A tryptophan, with its broad two-ring side chain, is the most distinctive residue in the binding site of this target, a bacterial four helix bundle protein. The structures and binding outcomes described here are all predictions, with no measured affinities behind them.

Target sequence: MARDFRKIIAWQKADDYVIEVYRLTGKLFPPEERFGLISQIRSAAVSVAANIAEGSGRESLQDFRRFVFQAQGSLSEVEYYLHLANRLGYVKEEEFLRLESERAEVGRTVQGFIYWLDSQIRIGRTS

Starting 64-residue minibinder: DEEEEFQDFLASEDFKKAVDAMVEYFSDEDGDPSDPEQIIQFLKNKGFSDSTIALFIRFQQEQV

Structure prediction before any mutation:
């Protein structure tokens, strides 16, 4: 049964984070990365929120959980892209630590939502 | 306010530790995941404060 993804804390945090990634990459990344690293990190960030939203439209909690794991994978991609941007000098250490801290917060709420889903699946809504 | 406290909790290490503890709970225990008293007692036994436990239970309830 579909549910309103806008009420999901993990989605709310992911959605806010997407905005920050767009703002940062527009401000700090050089124009030659427009179709390179800018495109890659933005796509990964969007995929976090988008996967949670898609999972919320699935009929089973097992399918929902699968999509939330895909969101978790996209967060790992963002982690690498932030690391790379810092190593290339696009994102200075202070800003890198801030963006990584925000990414980690999203990750914690995604993991918390996965365990909430697991609790609902284990309850076995068989009746 | 209560909402600000909740958002601060979600950003905190206490929240991260609580999530990690729930991984252990589901892997090591035959507890009933629908029984909040069992979850609360488990987290108390792990050393979480009453305020942290209350905020974590709110997090789980807010997923609905």
């Amino acid at each position: 049964m579909a549910r309103d993804f806008r009420k999901i804390i993990a989605w709310q945090k992911a959605d806010d984070y997407v905005i920050e990634v767009y703002r940062l990459t527009g401000k700090l990344f050089p124009p030659e990365e427009r179709f390179g690293l800018i495109s890659q990190i933005r796509s990964a960030a969007v995929s976090v929120a988008a996967n949670i939203a898609e999972g919320s439209g699935r009929e089973s909690l097992q399918d929902f959980r699968r999509f939330v794991f895909q969101a978790q994978g996209s967060l790992s991609e963002v982690e690498y892209y932030l690391h790379l941007a810092n190593r290339l000098g696009y994102v200075k250490e202070e800003e890198f630590l801030r963006l990584e801290s925000e990414r980690a917060e999203v990750g914690r709420t995604v993991q918390g939502f996965i365990y909430w889903l697991d609790s609902q699946i284990r309850i076995g809504r068989t009746s | 306010d209560e909402e600000e406290e909740f958002q601060d909790f979600l950003a905190s290490e206490d929240f991260k530790k609580a999530v990690d503890a729930m991984v252990e709970y589901f892997s090591d225990e035959d507890g009933d995941p629908s029984d909040p008293e069992q979850i609360i007692q488990f987290l108390k036994n792990k050393g979480f404060s009453d305020s942290t436990i209350a905020l974590f239970i709110r997090f789980q309830q807010e997923q609905v």

That tryptophan, Trp116, lies on a target helix that also presents Arg108, Gly112, Phe113, Tyr115 and Arg122, with Ile9 on a neighboring helix. Each mutant is compared with the baseline, the best design so far, which is initially the starting sequence.

## Mutant 1: positions 6, 15 and 23

The predicted binding call for phenylalanine 6 to tryptophan, phenylalanine 15 to serine and valine 23 to tyrosine is a large loss. No reliable bound structure emerges. In the baseline, binder Phe6 rests on target Ile9, binder Phe15 covers target Arg108 and Thr109, and binder Val23 grazes target Gln111. Serine gives up a large nonpolar surface, a plausible cost, though the two bulkier replacements could also contribute.

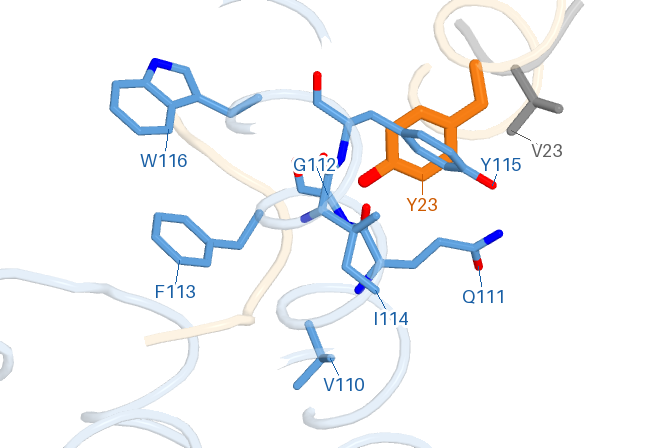
Valine 23 to tyrosine, laid onto the baseline pose near target Gln111, Ile114 and Tyr115, with the old side chain gray, the new one orange and target residues blue. These views use one predicted model apiece and draw its polar contacts as dashes; the text counts only contacts that most of the models share.

## Mutant 2: positions 10, 16 and 63

Should leucine 10 to isoleucine, lysine 16 to tyrosine and glutamine 63 to tyrosine be introduced, modelled recognition of the target will deteriorate. The original binder residues lie against target Ile9, Arg108 and the Phe113/Trp116 pair, respectively. Rigid rings may fit poorly where flexible chains sat, but the mutant's placement is too uncertain to tell.

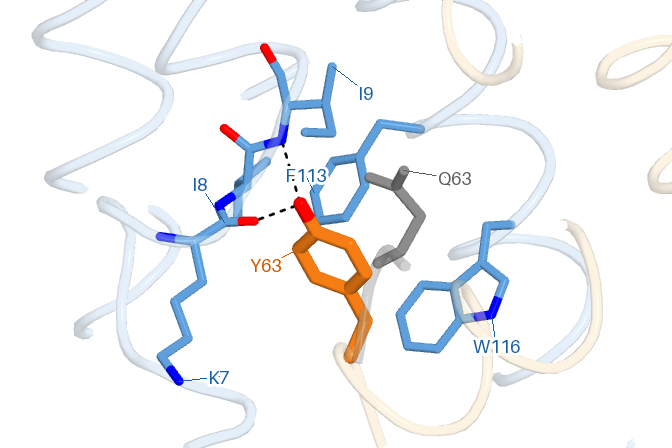
Glutamine 63 to tyrosine, with target Ile9, Phe113 and Trp116.

## Mutant 3: positions 29, 31, 63 and 64

Changing glutamate 29 to leucine, glycine 31 to serine, glutamine 63 to methionine and valine 64 to isoleucine is expected to lower affinity. Binder Glu29 and Val64 are peripheral, while the backbone of Gly31 hydrogen-bonds to target Arg122. Methionine removes the binder's polar amide beside target Trp116, but without a dependable pose the cause stays open.

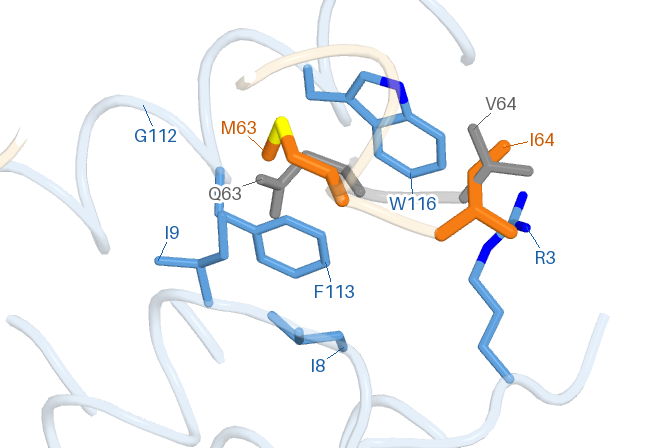
Glutamine 63 to methionine and valine 64 to isoleucine, with target Arg3, Phe113 and Trp116.

## Mutant 4: positions 26 and 60

For phenylalanine 26 to leucine with glutamine 60 to leucine, the computed call is a large gain. Binder Phe26, in the second helix, touches target Ser119 and Arg122. Leu26 keeps both, adds target Tyr115 and Asp118, and hydrogen-bonds to Arg122 through its backbone. In the fourth helix, binder Leu60 retains the backbone bond to target Trp116 and also meets Tyr115. Binder Asp30 gains a salt bridge to target Arg122.

The smaller side chain at 26 may let its helix settle closer, and both leucines offer nonpolar surface to the tyrosine ring. Their separate contributions are unknown, and the pair enters the baseline together.

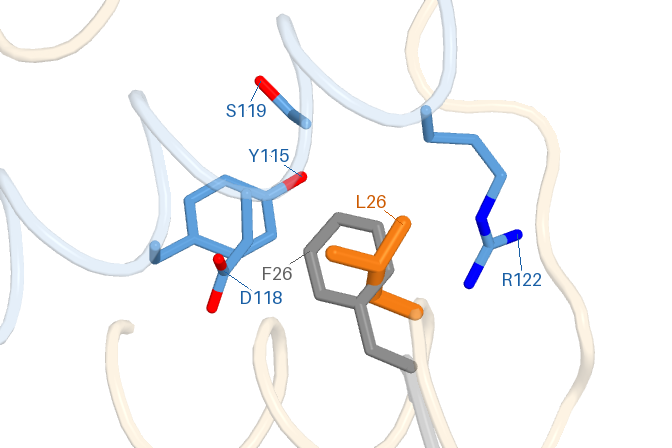
Phenylalanine 26 to leucine, with target Tyr115, Asp118, Ser119 and Arg122.

## Mutant 5: positions 16, 59 and 63

With lysine 16 to glutamate, phenylalanine 59 to tyrosine and glutamine 63 to leucine, recognition is predicted to deteriorate sharply. The complex has no trustworthy pose. Binder Phe59 normally sits on target Ile9 and Gly112, where glycine's lack of a side chain lets a ring approach the helix. An added hydroxyl might be crowded there, although the other replacements confound that reading.

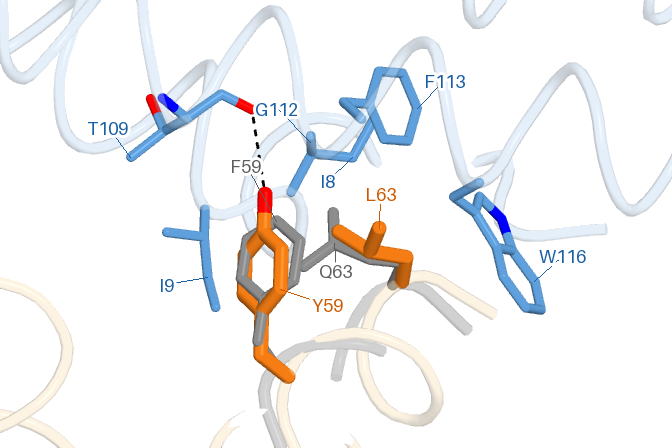
Phenylalanine 59 to tyrosine and glutamine 63 to leucine, with target Ile9, Gly112, Phe113 and Trp116.

## Mutant 6: positions 4, 60 and 61

Replacing glutamate 4 with lysine, leucine 60 with lysine and glutamine 61 with glutamate is expected to weaken binding. Binder positions 4 and 61 make no lasting target contact. Binder Lys60 still lies on target Tyr115 and adds a hydrogen bond to it, but the backbone bond to target Trp116 disappears. Binder Asp30 loses its salt bridge, while binder Asp28 and Phe56 pick up target Arg122 and Tyr115, respectively. The new contacts may not repay the cost of partly burying a charge.

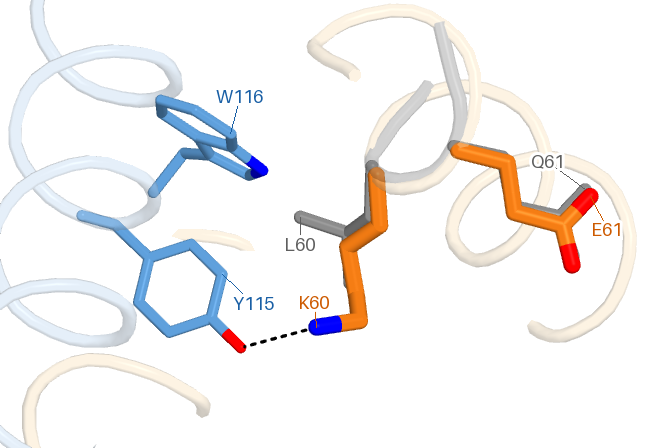
Leucine 60 to lysine and glutamine 61 to glutamate, with target Tyr115 and Trp116.

## Mutant 7: positions 16, 25 and 31

The modelled call for lysine 16 to glutamate, tyrosine 25 to phenylalanine and glycine 31 to serine is a gain. Binder Glu16 still rests on target Arg108, binder Phe25 still skims target Tyr115, and binder Ser31 keeps the backbone bond to target Arg122. The salt bridge from binder Asp30 is lost, so the contacts do not explain the result. An acid beside arginine may simply be more comfortable than lysine.

All three replacements join the baseline. Glu16 and Ser31 each appeared in an earlier losing mutant, a reminder that a group's outcome does not judge each member.

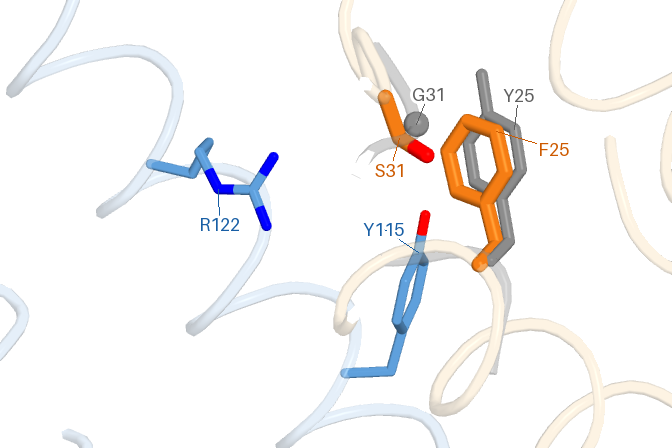
Glycine 31 to serine and tyrosine 25 to phenylalanine, with target Tyr115 and Arg122.

## Mutant 8: positions 22 and 61

Should methionine 22 to leucine and glutamine 61 to glutamate be made, predicted recognition will decline. Binder Leu22 adds target Gln111 to methionine's contact with Tyr115, while binder position 61 stays off the interface. The pose shifts, and the binder's second helix gains contacts, including a salt bridge from Glu16 to target Arg108. However, binder Phe6, Gln7 and Ala11 lose their holds on target Ile9, Lys13 and Arg108, respectively. Branched leucine may reposition one helix at the expense of another.

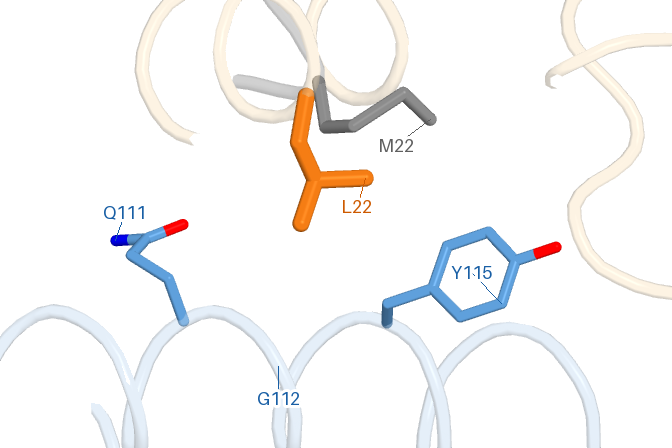
Methionine 22 to leucine, with the old binder laid onto the new pose beside target Gln111, Gly112 and Tyr115.

## Mutant 9: positions 10 and 23

Leucine 10 to methionine with valine 23 to alanine is expected to lower affinity greatly. Locally, both look helpful: binder Met10 firms up faint contacts with target Ile9 and Lys13, and binder Ala23 does the same with target Tyr115. Binder Val19 and Leu60 also gain contacts. Yet binder Met22 leaves target Tyr115, and binder Leu26 stops packing against target Asp118 and Arg122. The smaller alanine may let the second helix tilt away from its better fit.

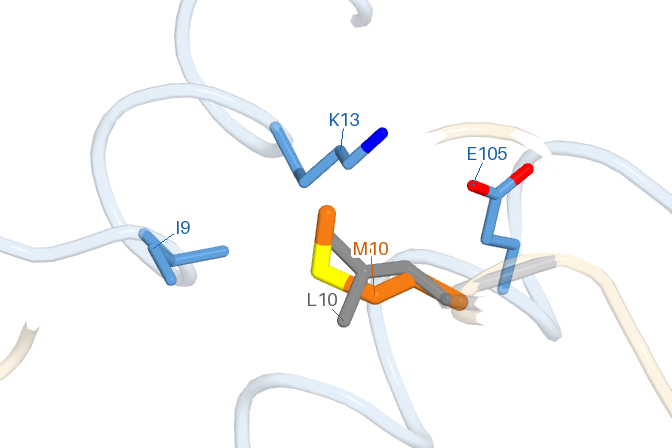
Leucine 10 to methionine, with target Ile9, Lys13 and Glu105.

## Mutant 10: positions 25, 59, 60 and 63

For phenylalanine 25 to tyrosine, phenylalanine 59 to tyrosine, leucine 60 to phenylalanine and glutamine 63 to histidine, the predicted call is a large loss. No convincing complex forms. Binder Tyr25 was compatible with earlier poses, so suspicion falls on the fourth helix, where added bulk may crowd target Gly112, Tyr115 and Trp116.

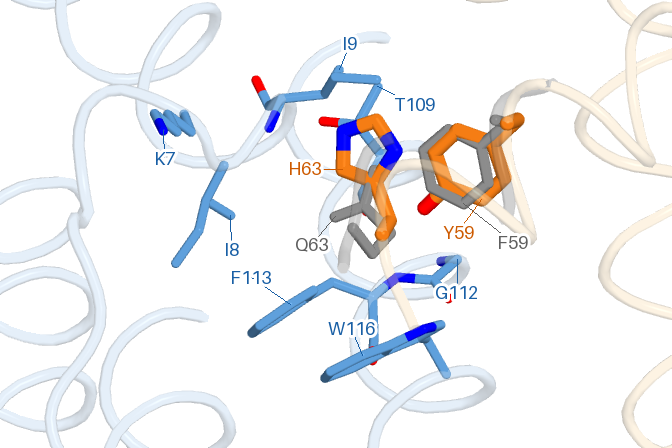
Glutamine 63 to histidine and phenylalanine 59 to tyrosine, laid onto the baseline pose near target Ile9, Gly112, Phe113 and Trp116.

## Mutant 11: positions 6, 23, 25 and 33

Should phenylalanine 6 to aspartate, valine 23 to leucine, phenylalanine 25 to methionine and proline 33 to glycine be combined, computed recognition will deteriorate severely. The pose is unresolved. Binder positions 23 and 25 only brush the target beforehand, making the others likelier causes. Aspartate brings charge to the nonpolar target Ile9, and glycine removes the rigid ring resting on target Ser119, Arg122 and Ile123.

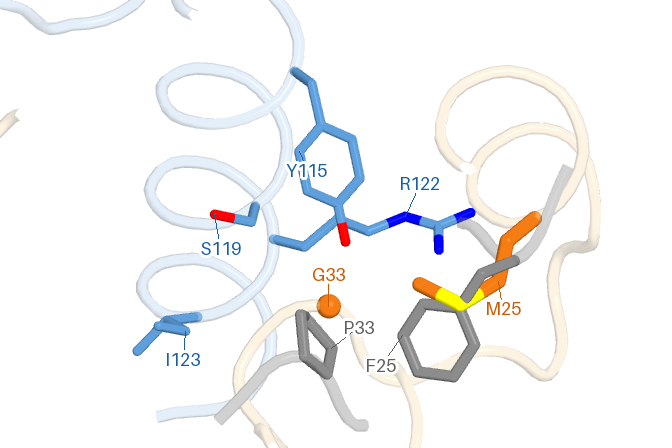
Proline 33 to glycine and phenylalanine 25 to methionine, with target Tyr115, Ser119, Arg122 and Ile123.

## Mutant 12: positions 16, 26 and 29

Changing glutamate 16 to threonine, leucine 26 to phenylalanine and glutamate 29 to serine is expected to reduce affinity substantially. The mutant cannot be placed reliably. It gives up the binder's close-fitting Leu26 and its acids near target Arg108 and Arg122. The starting design held a pose with Phe26, so that reversal is probably only part of the explanation.

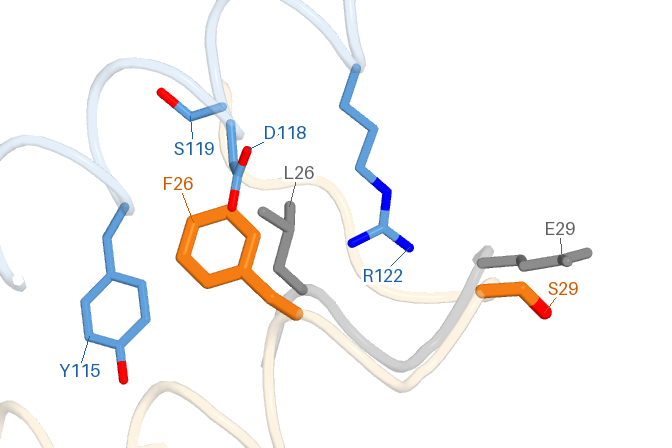
Leucine 26 to phenylalanine and glutamate 29 to serine, with target Tyr115, Asp118, Ser119 and Arg122.

## Mutant 13: positions 26, 27 and 63

The computed call for leucine 26 to proline, serine 27 to aspartate and glutamine 63 to methionine is a large loss. Again, no clear pose results. Proline lacks the backbone hydrogen that helices rely on, and may distort the binder where it meets target Tyr115 and Arg122. Binder Ser27 is marginal, whereas Gln63 lies on target Phe113 and Trp116 and bonds to target Arg3 through its backbone.

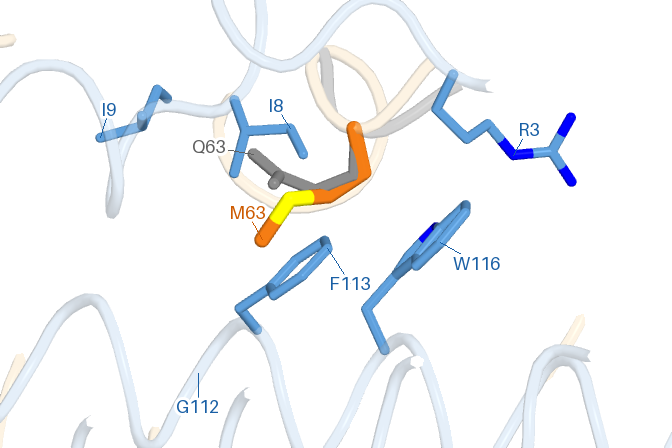
Glutamine 63 to methionine, with target Arg3, Phe113 and Trp116.

## Mutant 14: positions 12, 29 and 33

With serine 12 to glutamate, glutamate 29 to tyrosine and proline 33 to asparagine, modelled recognition will fall steeply. Binder positions 12 and 29 remain at the fringe. Binder Asn33 keeps target Ser119 and Ile123 and hydrogen-bonds to the Ser119 backbone, but loses proline's contact with target Arg122. Binder Val19 also leaves target Gln111. An exposed hydrogen bond may be a poor trade for a rigid, well-packed loop.

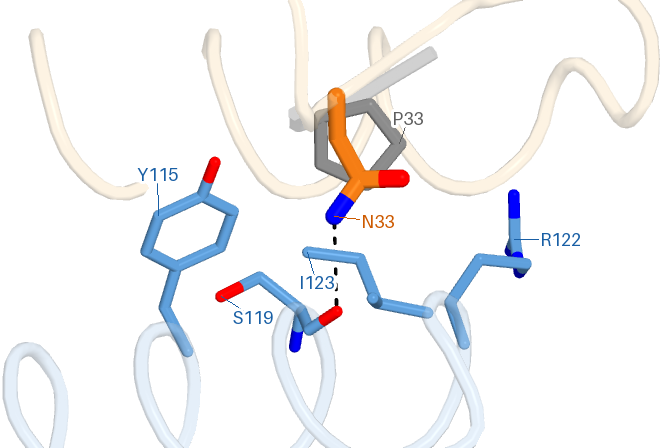
Proline 33 to asparagine, with target Ser119, Arg122 and Ile123.

## Mutant 15: positions 23, 34, 62 and 64

Introducing valine 23 to phenylalanine, serine 34 to alanine, glutamate 62 to lysine and valine 64 to leucine is expected to raise affinity. Where valine only grazes target Tyr115, binder Phe23 lies against both it and Ile114. Binder Ala34 keeps target Ile123, and binder Lys62 turns a faint touch on target Ile9 into packing. Binder Leu64 gives up a backbone bond to target Arg3 and only skims Trp116.

Broader nonpolar contact plausibly explains the gain, though no replacement is isolated. The similar Tyr23 appeared in a losing mutant, but that one also lacked binder Phe15. All four replacements are carried forward.

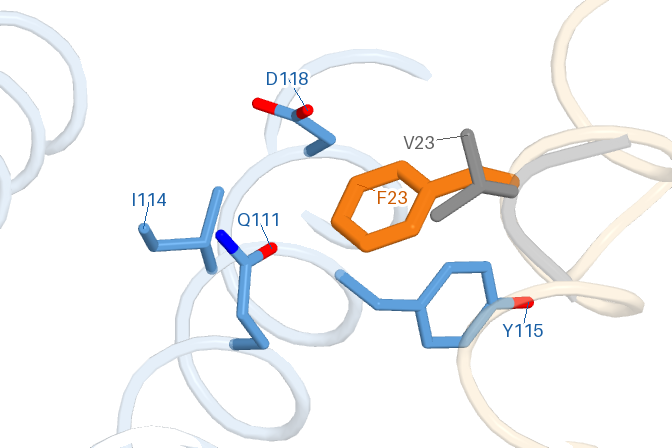
Valine 23 to phenylalanine, with target Gln111, Ile114, Tyr115 and Asp118.

## Mutant 16: positions 11 and 16

For alanine 11 to leucine and glutamate 16 to isoleucine, the predicted call is a loss. Binder Leu11 reaches target Glu105 but forfeits the backbone bond to target Arg108. Binder Ile16 still touches that arginine, without a complementary charge. Binder Leu64 settles onto target Trp116, apparently too little to compensate for offering nonpolar groups to a charged patch.

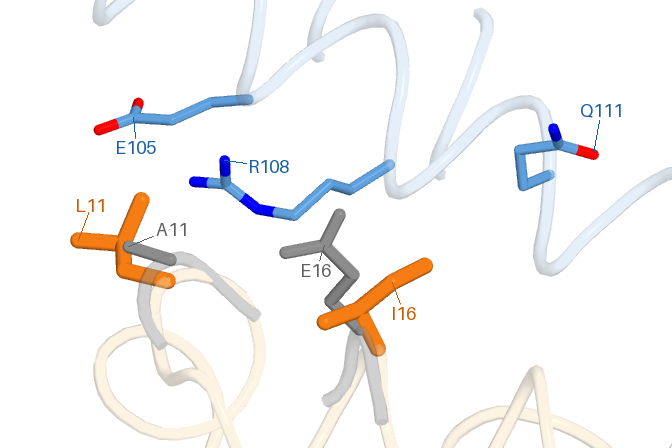
Alanine 11 to leucine and glutamate 16 to isoleucine, with target Glu105, Arg108 and Gln111.

## What the target wants from a binder

The best design is mutant 15, which includes the replacements of mutants 4 and 7. It has a confidently modelled interface and is predicted to bind far better than the start.

Final sequence: DEEEEFQDFLASEDFEKAVDAMFEFLSDEDSDPADPEQIIQFLKNKGFSDSTIALFIRFLQKQL

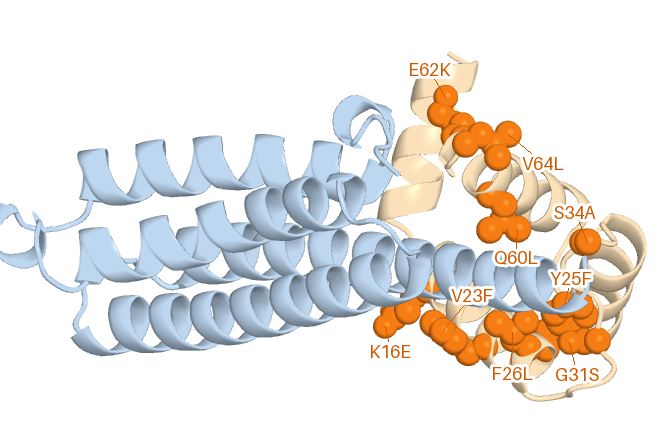
The whole final complex, with the target pale blue, the binder pale orange and side chains that differ from the start as orange spheres.

The predictions favor surrounding target Tyr115 with nonpolar side chains: binder Met22, Phe23, Leu26 and Leu60. They favor keeping binder Phe6 and Phe59 on target Ile9, and binder Val19 and Phe59 over target Gly112. Around target Arg108, the preferred binder residues are a small Ala11, an aromatic Phe15 and an acidic Glu16. Target Arg122 is best met by hydrogen bonds from the binder's Leu26 backbone and Ser31, with a rigid Pro33 alongside.

Binder Gln63 is worth keeping against target Phe113 and Trp116, since every mutant replacing it lacks a reliable pose, although none changes it alone. With the same caution, the predictions argue against tyrosine at binder position 59, charge at 6 or 60, proline at 26 and the removal of Pro33. They also discourage adding a local contact at the price of established packing elsewhere.